# Designing a minibinder for a moss acylphosphatase

How do you grip a surface that is both charged and greasy? Our site, on the acylphosphatase of Physcomitrium patens, mixes lysines, arginines and a few acids with an isoleucine and a tryptophan. Covering nonpolar groups tends to pay, but every charge pulled out of water needs a new partner.

Here is the target: MKGRSDHRMRSRGPDRNSNSKNVHVIISGQVQSVFYRKWTIENATKLCLNGWVRNCKDGTVEAVFSGKPSAVDHILDKCKTGPIRARVANVKVIMAVGPPKKGFHQIG

And here is our starting minibinder, 70 residues long: QDEPLDKEELKEVREFVKGDIEEVKRYVRRLVEVGALNPARQVLGVLDSLSESDRREIVDVYEEALRAAQ

The two are predicted to dock like this:
């Protein structure tokens, strides 16, 4: 019998230790008007990350990624390229914050 | 890092490579610089609509970037 996709790991408690990584990221370059936010939502969702993404008035994209350290590291690497038309100059991790709401979404 | 482009991403790349060659070169160079070598090679694999001269220029950029990264 093929396994059900309903086997949940959701009973894990809040990640208050090294089992979870939470990063706040500022992405600079030609990163707005290139579908960066849509791209980020798609990729973070595939990686089962929680957090959000938004455009900033200064032309940067800001995001929070929270989840498995390997998944967080993975999306940080992908952000160096971003969507195909982006010209990413820098991906800056500025601080770790507490875990965001479940899910990954656009704000602002 | 080296995770291949998925089907939808490759579909976008197929259209992208028909455009400005300098943007294609920039994208390939960036992929190599960040260690996304499988994605870079996938881009090289979808250049069949380009002239042999344009394809060669893009392959040269890939090879130069690869050498610079090592």
């Amino acid at each position: 019998m093929k396994g059900r996709s309903d086997h949940r790991m959701r009973s894990r408690g809040p990640d208050r230790n090294s089992n979870s990584k939470n990063v706040h990221v500022i992405i600079s370059g030609q990163v707005q008007s290139v579908f960066y936010r849509k791209w980020t939502i798609e990729n973070a969702t595939k990686l089962c990350l929680n957090g959000w993404v938004r455009n900033c008035k200064d032309g940067t994209v800001e995001a929070v990624f929270s989840g498995k350290p390997s998944a967080v590291d993975h999306i940080l690497d992908k952000c160096k390229t971003g969507p195909i038309r982006a010209r990413v100059a820098n991906v800056k991790v500025i601080m770790a914050v507490g875990p965001p709401k479940k899910g990954f979404h656009q704000i602002g | 890092q080296d995770e291949p482009l998925d089907k939808e991403e490759l579909k976008e790349v197929r259209e992208f490579v028909k455009g400005d060659i300098e943007e294609v070169k920039r994208y390939v160079r960036r992929l190599v610089e960040v260690g996304a070598l499988n994605p870079a090679r996938q881009v090289l694999g979808v250049l069949d609509s380009l002239s042999e001269s344009d394809r060669r220029e893009i392959v040269d950029v890939y090879e130069e970037a690869l050498r610079a990264a090592q």

All the structures and binding changes I describe are computed rather than measured. Each design is built on the current lead, the best so far, which at first is the starting sequence.

## The helices facing target residues 80 to 87

We begin with V13L/L31S, and the predicted interaction with the target suffers. In the current lead, V13 on binder helix 1 rests against target I84, while L31 on helix 2 grazes target T81. The variant cannot be placed reliably, so we have no new contacts to inspect. Leucine may crowd the first spot, or serine may be too small and polar for the second. We can't separate the two.

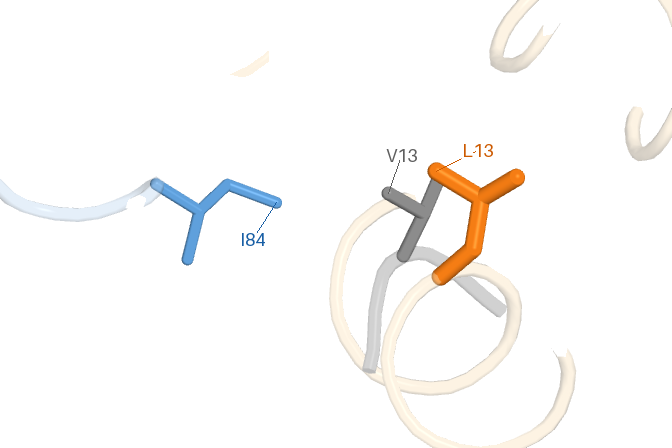
V13L is overlaid on the earlier pose near target I84, with the old side chain gray, the new one orange and the target blue. Here and below, any dashes link polar atoms that lie close in one sampled model; the text goes by what most predictions agree on, which may be fewer bonds.

Next is R26N, which is expected to bind the target more weakly. Binder R26, on helix 2, hydrogen-bonds to the backbone of target I84 and A86, and lies against target R87 despite their shared charge. With asparagine, no convincing complex emerges. My inference is that those backbone bonds need arginine's reach and donor groups.

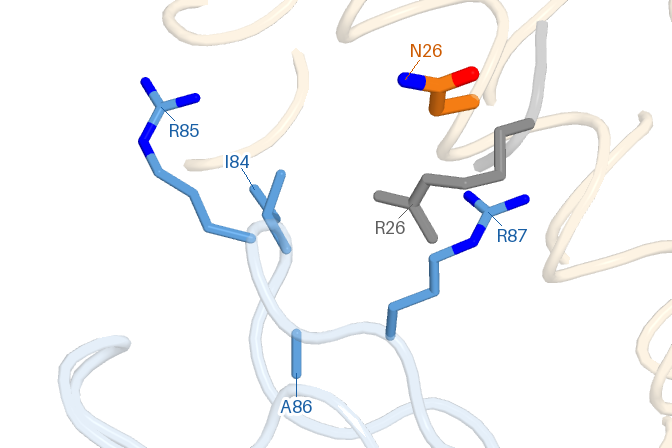
R26N is shown with target I84, R85, A86 and R87.

The V34D mutation hurts predicted binding. Further along helix 2, V34 leans on target K80. You might expect an acid to welcome a lysine, but the variant's placement is uncertain. Lysine also has a long hydrocarbon stem, which valine may suit better.

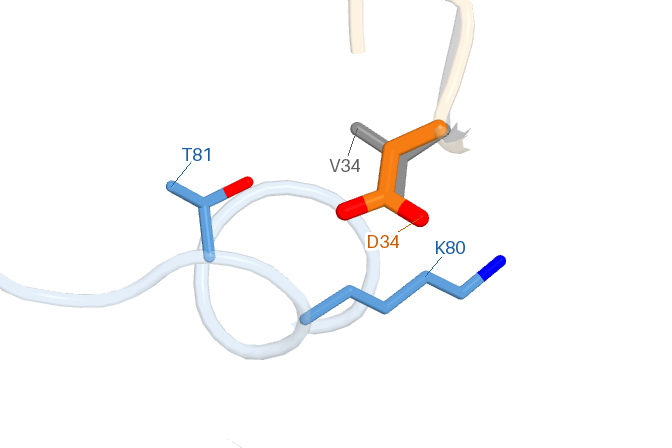
V34D is overlaid on the earlier pose beside target K80 and T81.

With R26E, the modelled interaction suffers. In principle, glutamate turns repulsion from target R87 into attraction, yet we get no dependable arrangement. Glutamate cannot donate arginine's hydrogen bonds to the target backbone, and here those may outweigh the charge match.

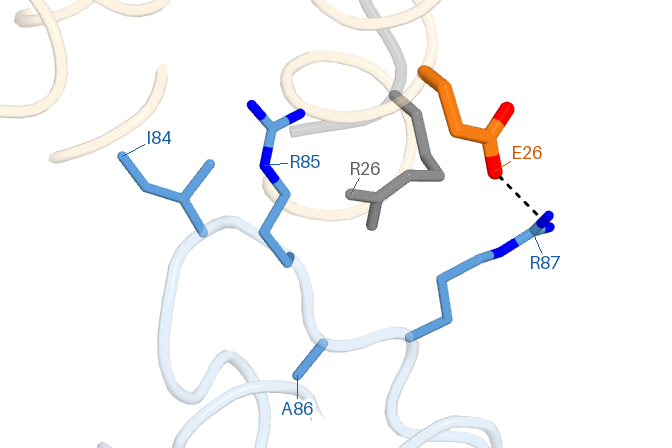
R26E appears alongside target I84, R85, A86 and R87.

The V34F variant is computed to bind more weakly. Valine's contact with target K80 gives way to an unresolved interface. Phenylalanine is nonpolar but much larger, so taken with the aspartate result, this suggests that both size and polarity matter.

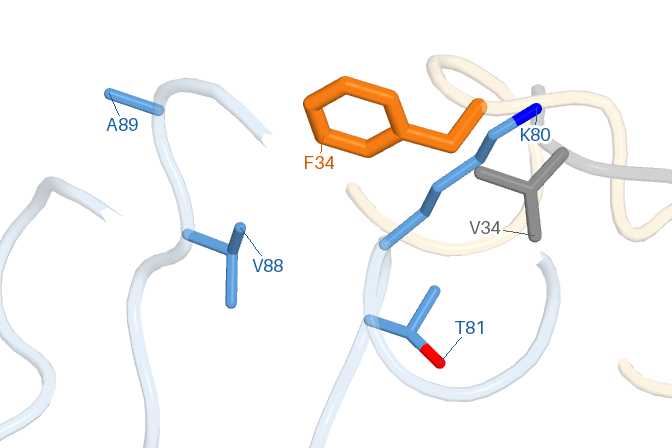
V34F is shown with target K80, T81, V88 and A89.

The R30L change hurts binding in the prediction. From helix 2, R30 lies against target K80 and hydrogen-bonds to its backbone. Leucine's side chain cannot make that bond, which may be why the variant finds no clear seat.

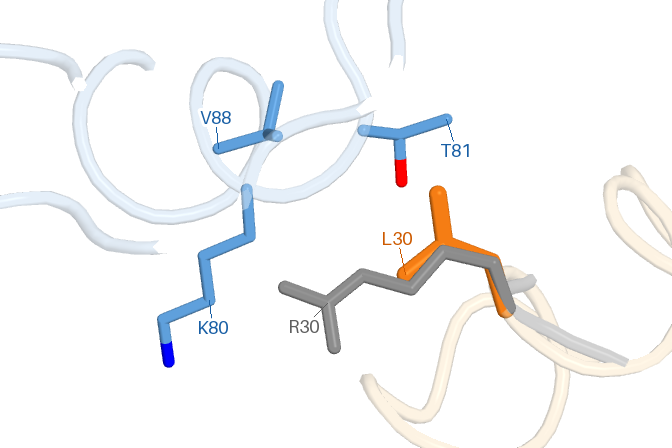
R30L is superimposed on the earlier pose near target K80, T81 and V88.

Now a pair, E23D/R26G, and the computed interaction suffers. Binder E23, also on helix 2, forms a salt bridge with target R87, beside the backbone that binder R26 holds. Aspartate shortens the acid, while glycine removes arginine's side chain and can loosen a helix. Either could account for the poorly defined complex.

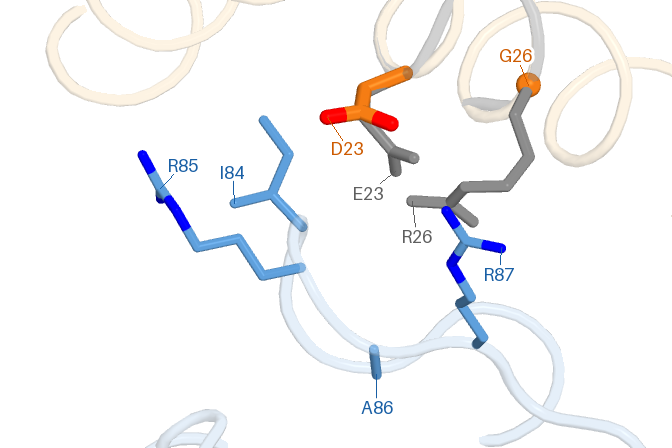
E23D/R26G is overlaid on the earlier pose with target I84, R85, A86 and R87.

R30D is predicted to bind less tightly. It puts an acid near target K80, but yields no trustworthy geometry. Like leucine, aspartate lacks arginine's length and donor groups, which again points to the backbone hydrogen bond.

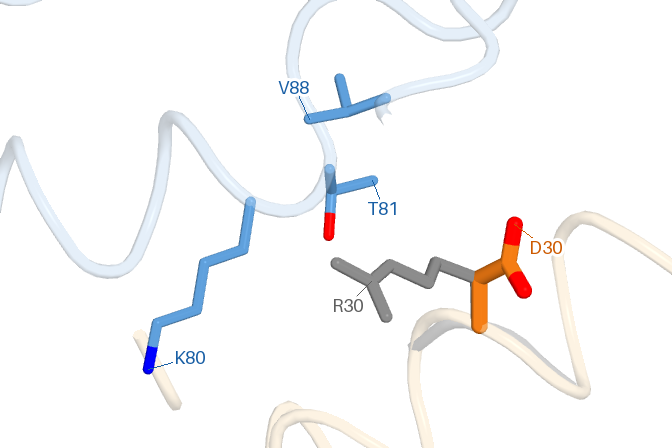
R30D is set on the earlier pose beside target K80, T81 and V88.

## Helix 1 and the contact at target T81

The F16N mutation hurts modelled binding. On helix 1, F16 lays its ring against target I84, and with asparagine the binder has no settled position. A short, neutral amide probably gives up that packing without offering anything in return.

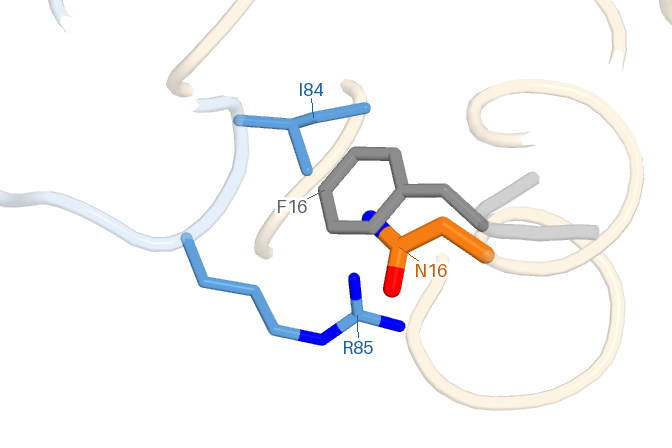
F16N is overlaid on the earlier pose near target I84 and R85.

For E9L, the predicted interaction is poorer. E9, early in helix 1, makes a salt bridge with target K78. The variant's contacts can't be read with confidence, but leucine has no charge to pair, so losing that bridge is the likely cost.

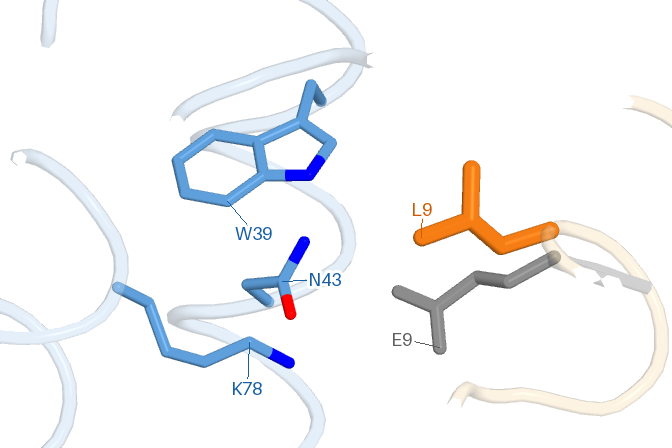
E9L is superimposed on the earlier pose with target W39, N43 and K78.

The E12Y variant is expected to bind more weakly. Binder E12 touches target I84 from helix 1. An aromatic ring sounds like a good neighbor for isoleucine, yet no reliable complex results. Bulk could be the trouble, though the contacts don't tell us.

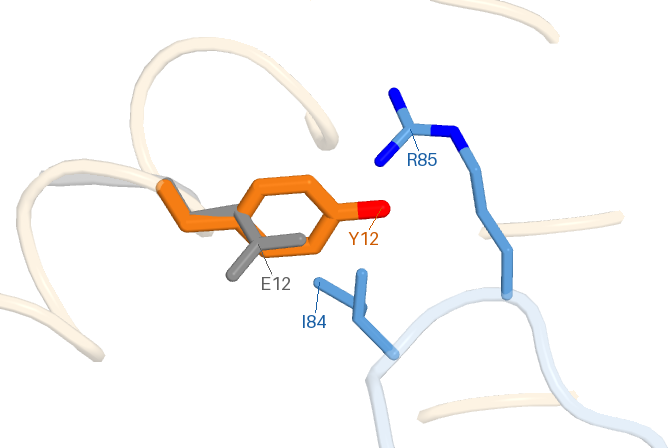
E12Y is set on the earlier pose beside target I84 and R85.

L31F hurts computed binding. The binder's leucine only brushes target T81, and enlarging it leaves the docking in doubt. Such a light contact explains little; perhaps this leucine also helps the binder's own helices fit together.

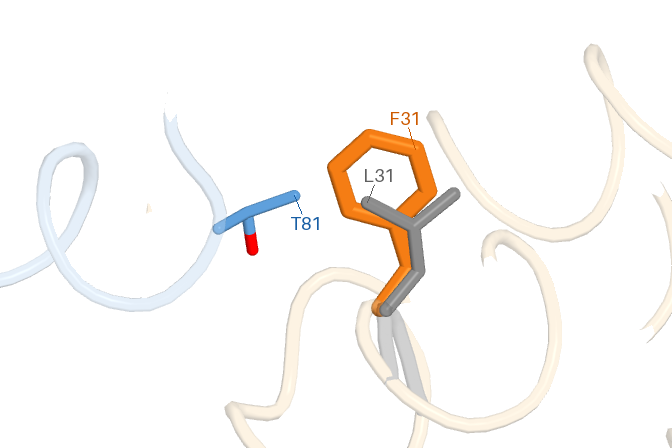
L31F is overlaid on the earlier pose next to target T81.

## The binder's loops and neighboring helices

With E3I, the predicted interaction benefits greatly. Position 3, in the binder's N-terminal loop, rests on target H74 both before and after. Isoleucine plausibly covers the histidine ring without the cost of stripping water from a carboxylate. Binder Y27 loses its contact with target T81, but even so, this design becomes the current lead.

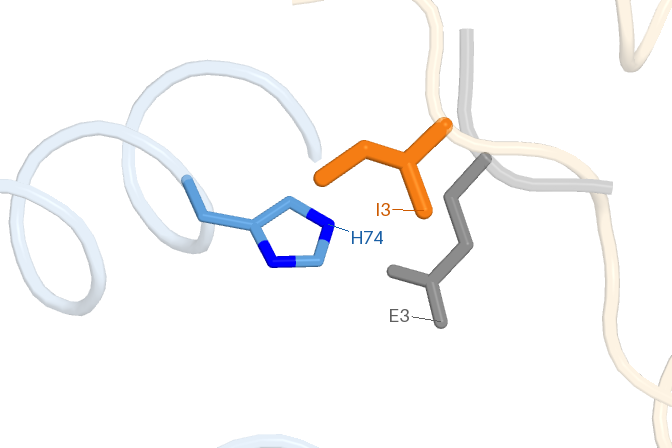
E3I is shown with target H74.

Built on that, the E12V/R30K variant is modelled to bind far more weakly. In the current lead, binder E12 meets target I84 and binder R30 bonds to the backbone of target K80; the variant has no credible placement. Lysine keeps the charge but lacks arginine's flat array of donors, and valine is a poorer helix former than glutamate. Either or both may be responsible, and we keep neither.

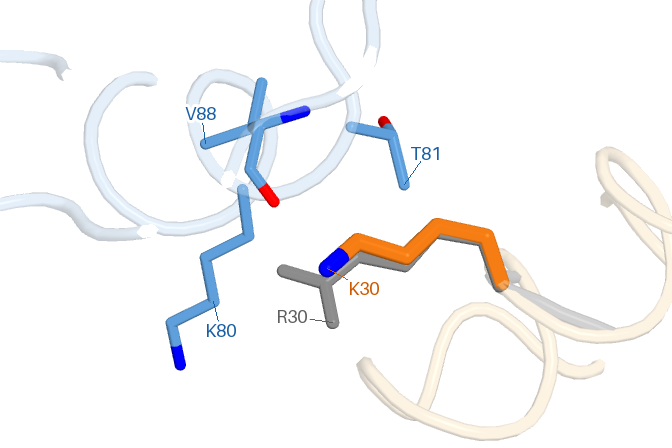
R30K is superimposed on the earlier pose near target K80, T81 and V88.

The D6S/F16E change helps predicted binding by a large margin. In the N-terminal loop, D6 has a salt bridge with target K46, which shrinks to a glancing touch with serine. On helix 1, F16 now lies against target I84 and R85. Glutamate keeps the I84 contact and adds a salt bridge to R85. Elsewhere, binder E9 gains packing and a hydrogen bond with target W39.

Remember asparagine at position 16? Glutamate is longer and charged, so it may be able to pack and pair where asparagine could not. But the two mutations arrive together, and neither can claim the credit alone. Both join E3I in the current lead.

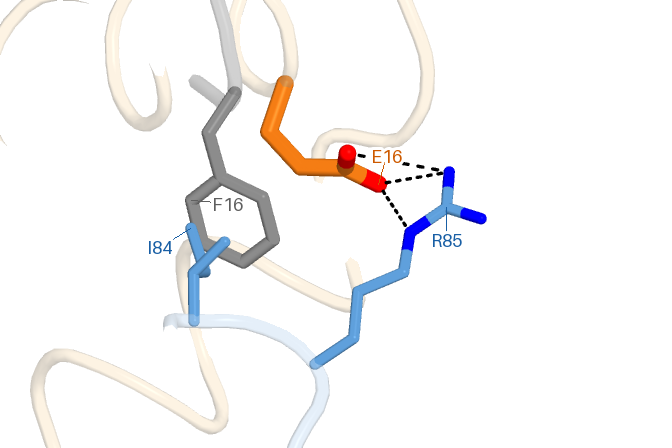
F16E appears with target I84 and R85.

With A36Q, the computed interaction suffers badly. Binder A36 sits in the loop after helix 2, with no persistent target contact, and the glutamine variant can't be positioned with any certainty. The contacts leave this unexplained, and alanine stays.

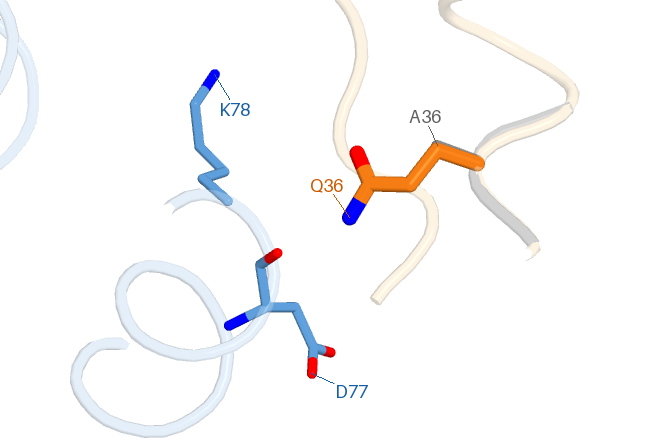
A36Q is overlaid on the earlier pose near target D77 and K78.

All told, the E15K variant is predicted to bind more strongly. Neither side chain at this helix 1 position holds on to the target, but its neighbor, binder E16, gains packing against target R85. The effect may be indirect: replacing an adjacent negative charge could let E16 settle more comfortably. We carry E15K forward.

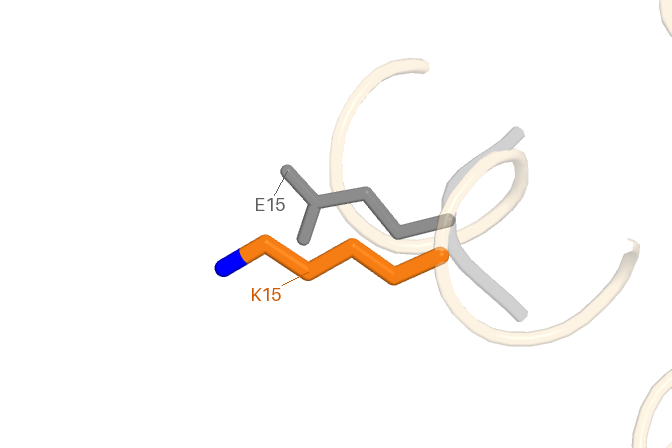
E15K is shown with no target residue close enough to draw.

## The whole interface

Our best design is therefore E3I/D6S/E15K/F16E, predicted to bind far better than the start, in a confidently modelled complex.

Here is its sequence: QDIPLSKEELKEVRKEVKGDIEEVKRYVRRLVEVGALNPARQVLGVLDSLSESDRREIVDVYEEALRAAQ

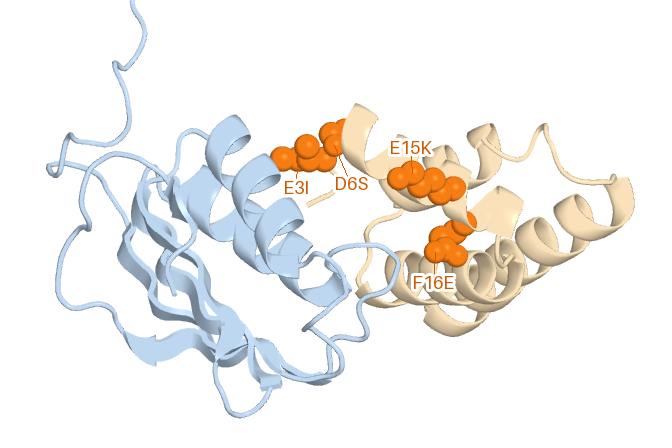
The final complex shows the target in pale blue and the binder in pale orange, with side chains that differ from the start as orange spheres.

So what does this target want? First, the predictions favor well-placed acids facing its basic residues. In the final complex, binder E8 pairs with target K46, binder E16 and D20 with target R85, and binder E23 with target R87. Binder E9 pairs with target K78 and hydrogen-bonds to target W39 and N43. More acid is not always better, though: lysine is preferred at binder position 15, and the acid at 6 can go, at least alongside F16E.

Second, they favor arginine at binder positions 26 and 30. R30 holds the backbone of target K80. R26 ends up against target R87 without its initial backbone bonds, so its case rests on mutations of the starting design.

Third, they favor nonpolar contacts of suitable size: binder I3 on target H74, binder Y27 on target T81 and I84, and binder L31 on target T81.

As for what to avoid in the binder, the predictions argue against acids at 26, 30 and 34, bulky rings at 12, 31 and 34, leucine at 9, asparagine at 16 and glutamine at 36. On this surface, an opposite charge seems to pay best when the local packing and hydrogen bonds survive with it.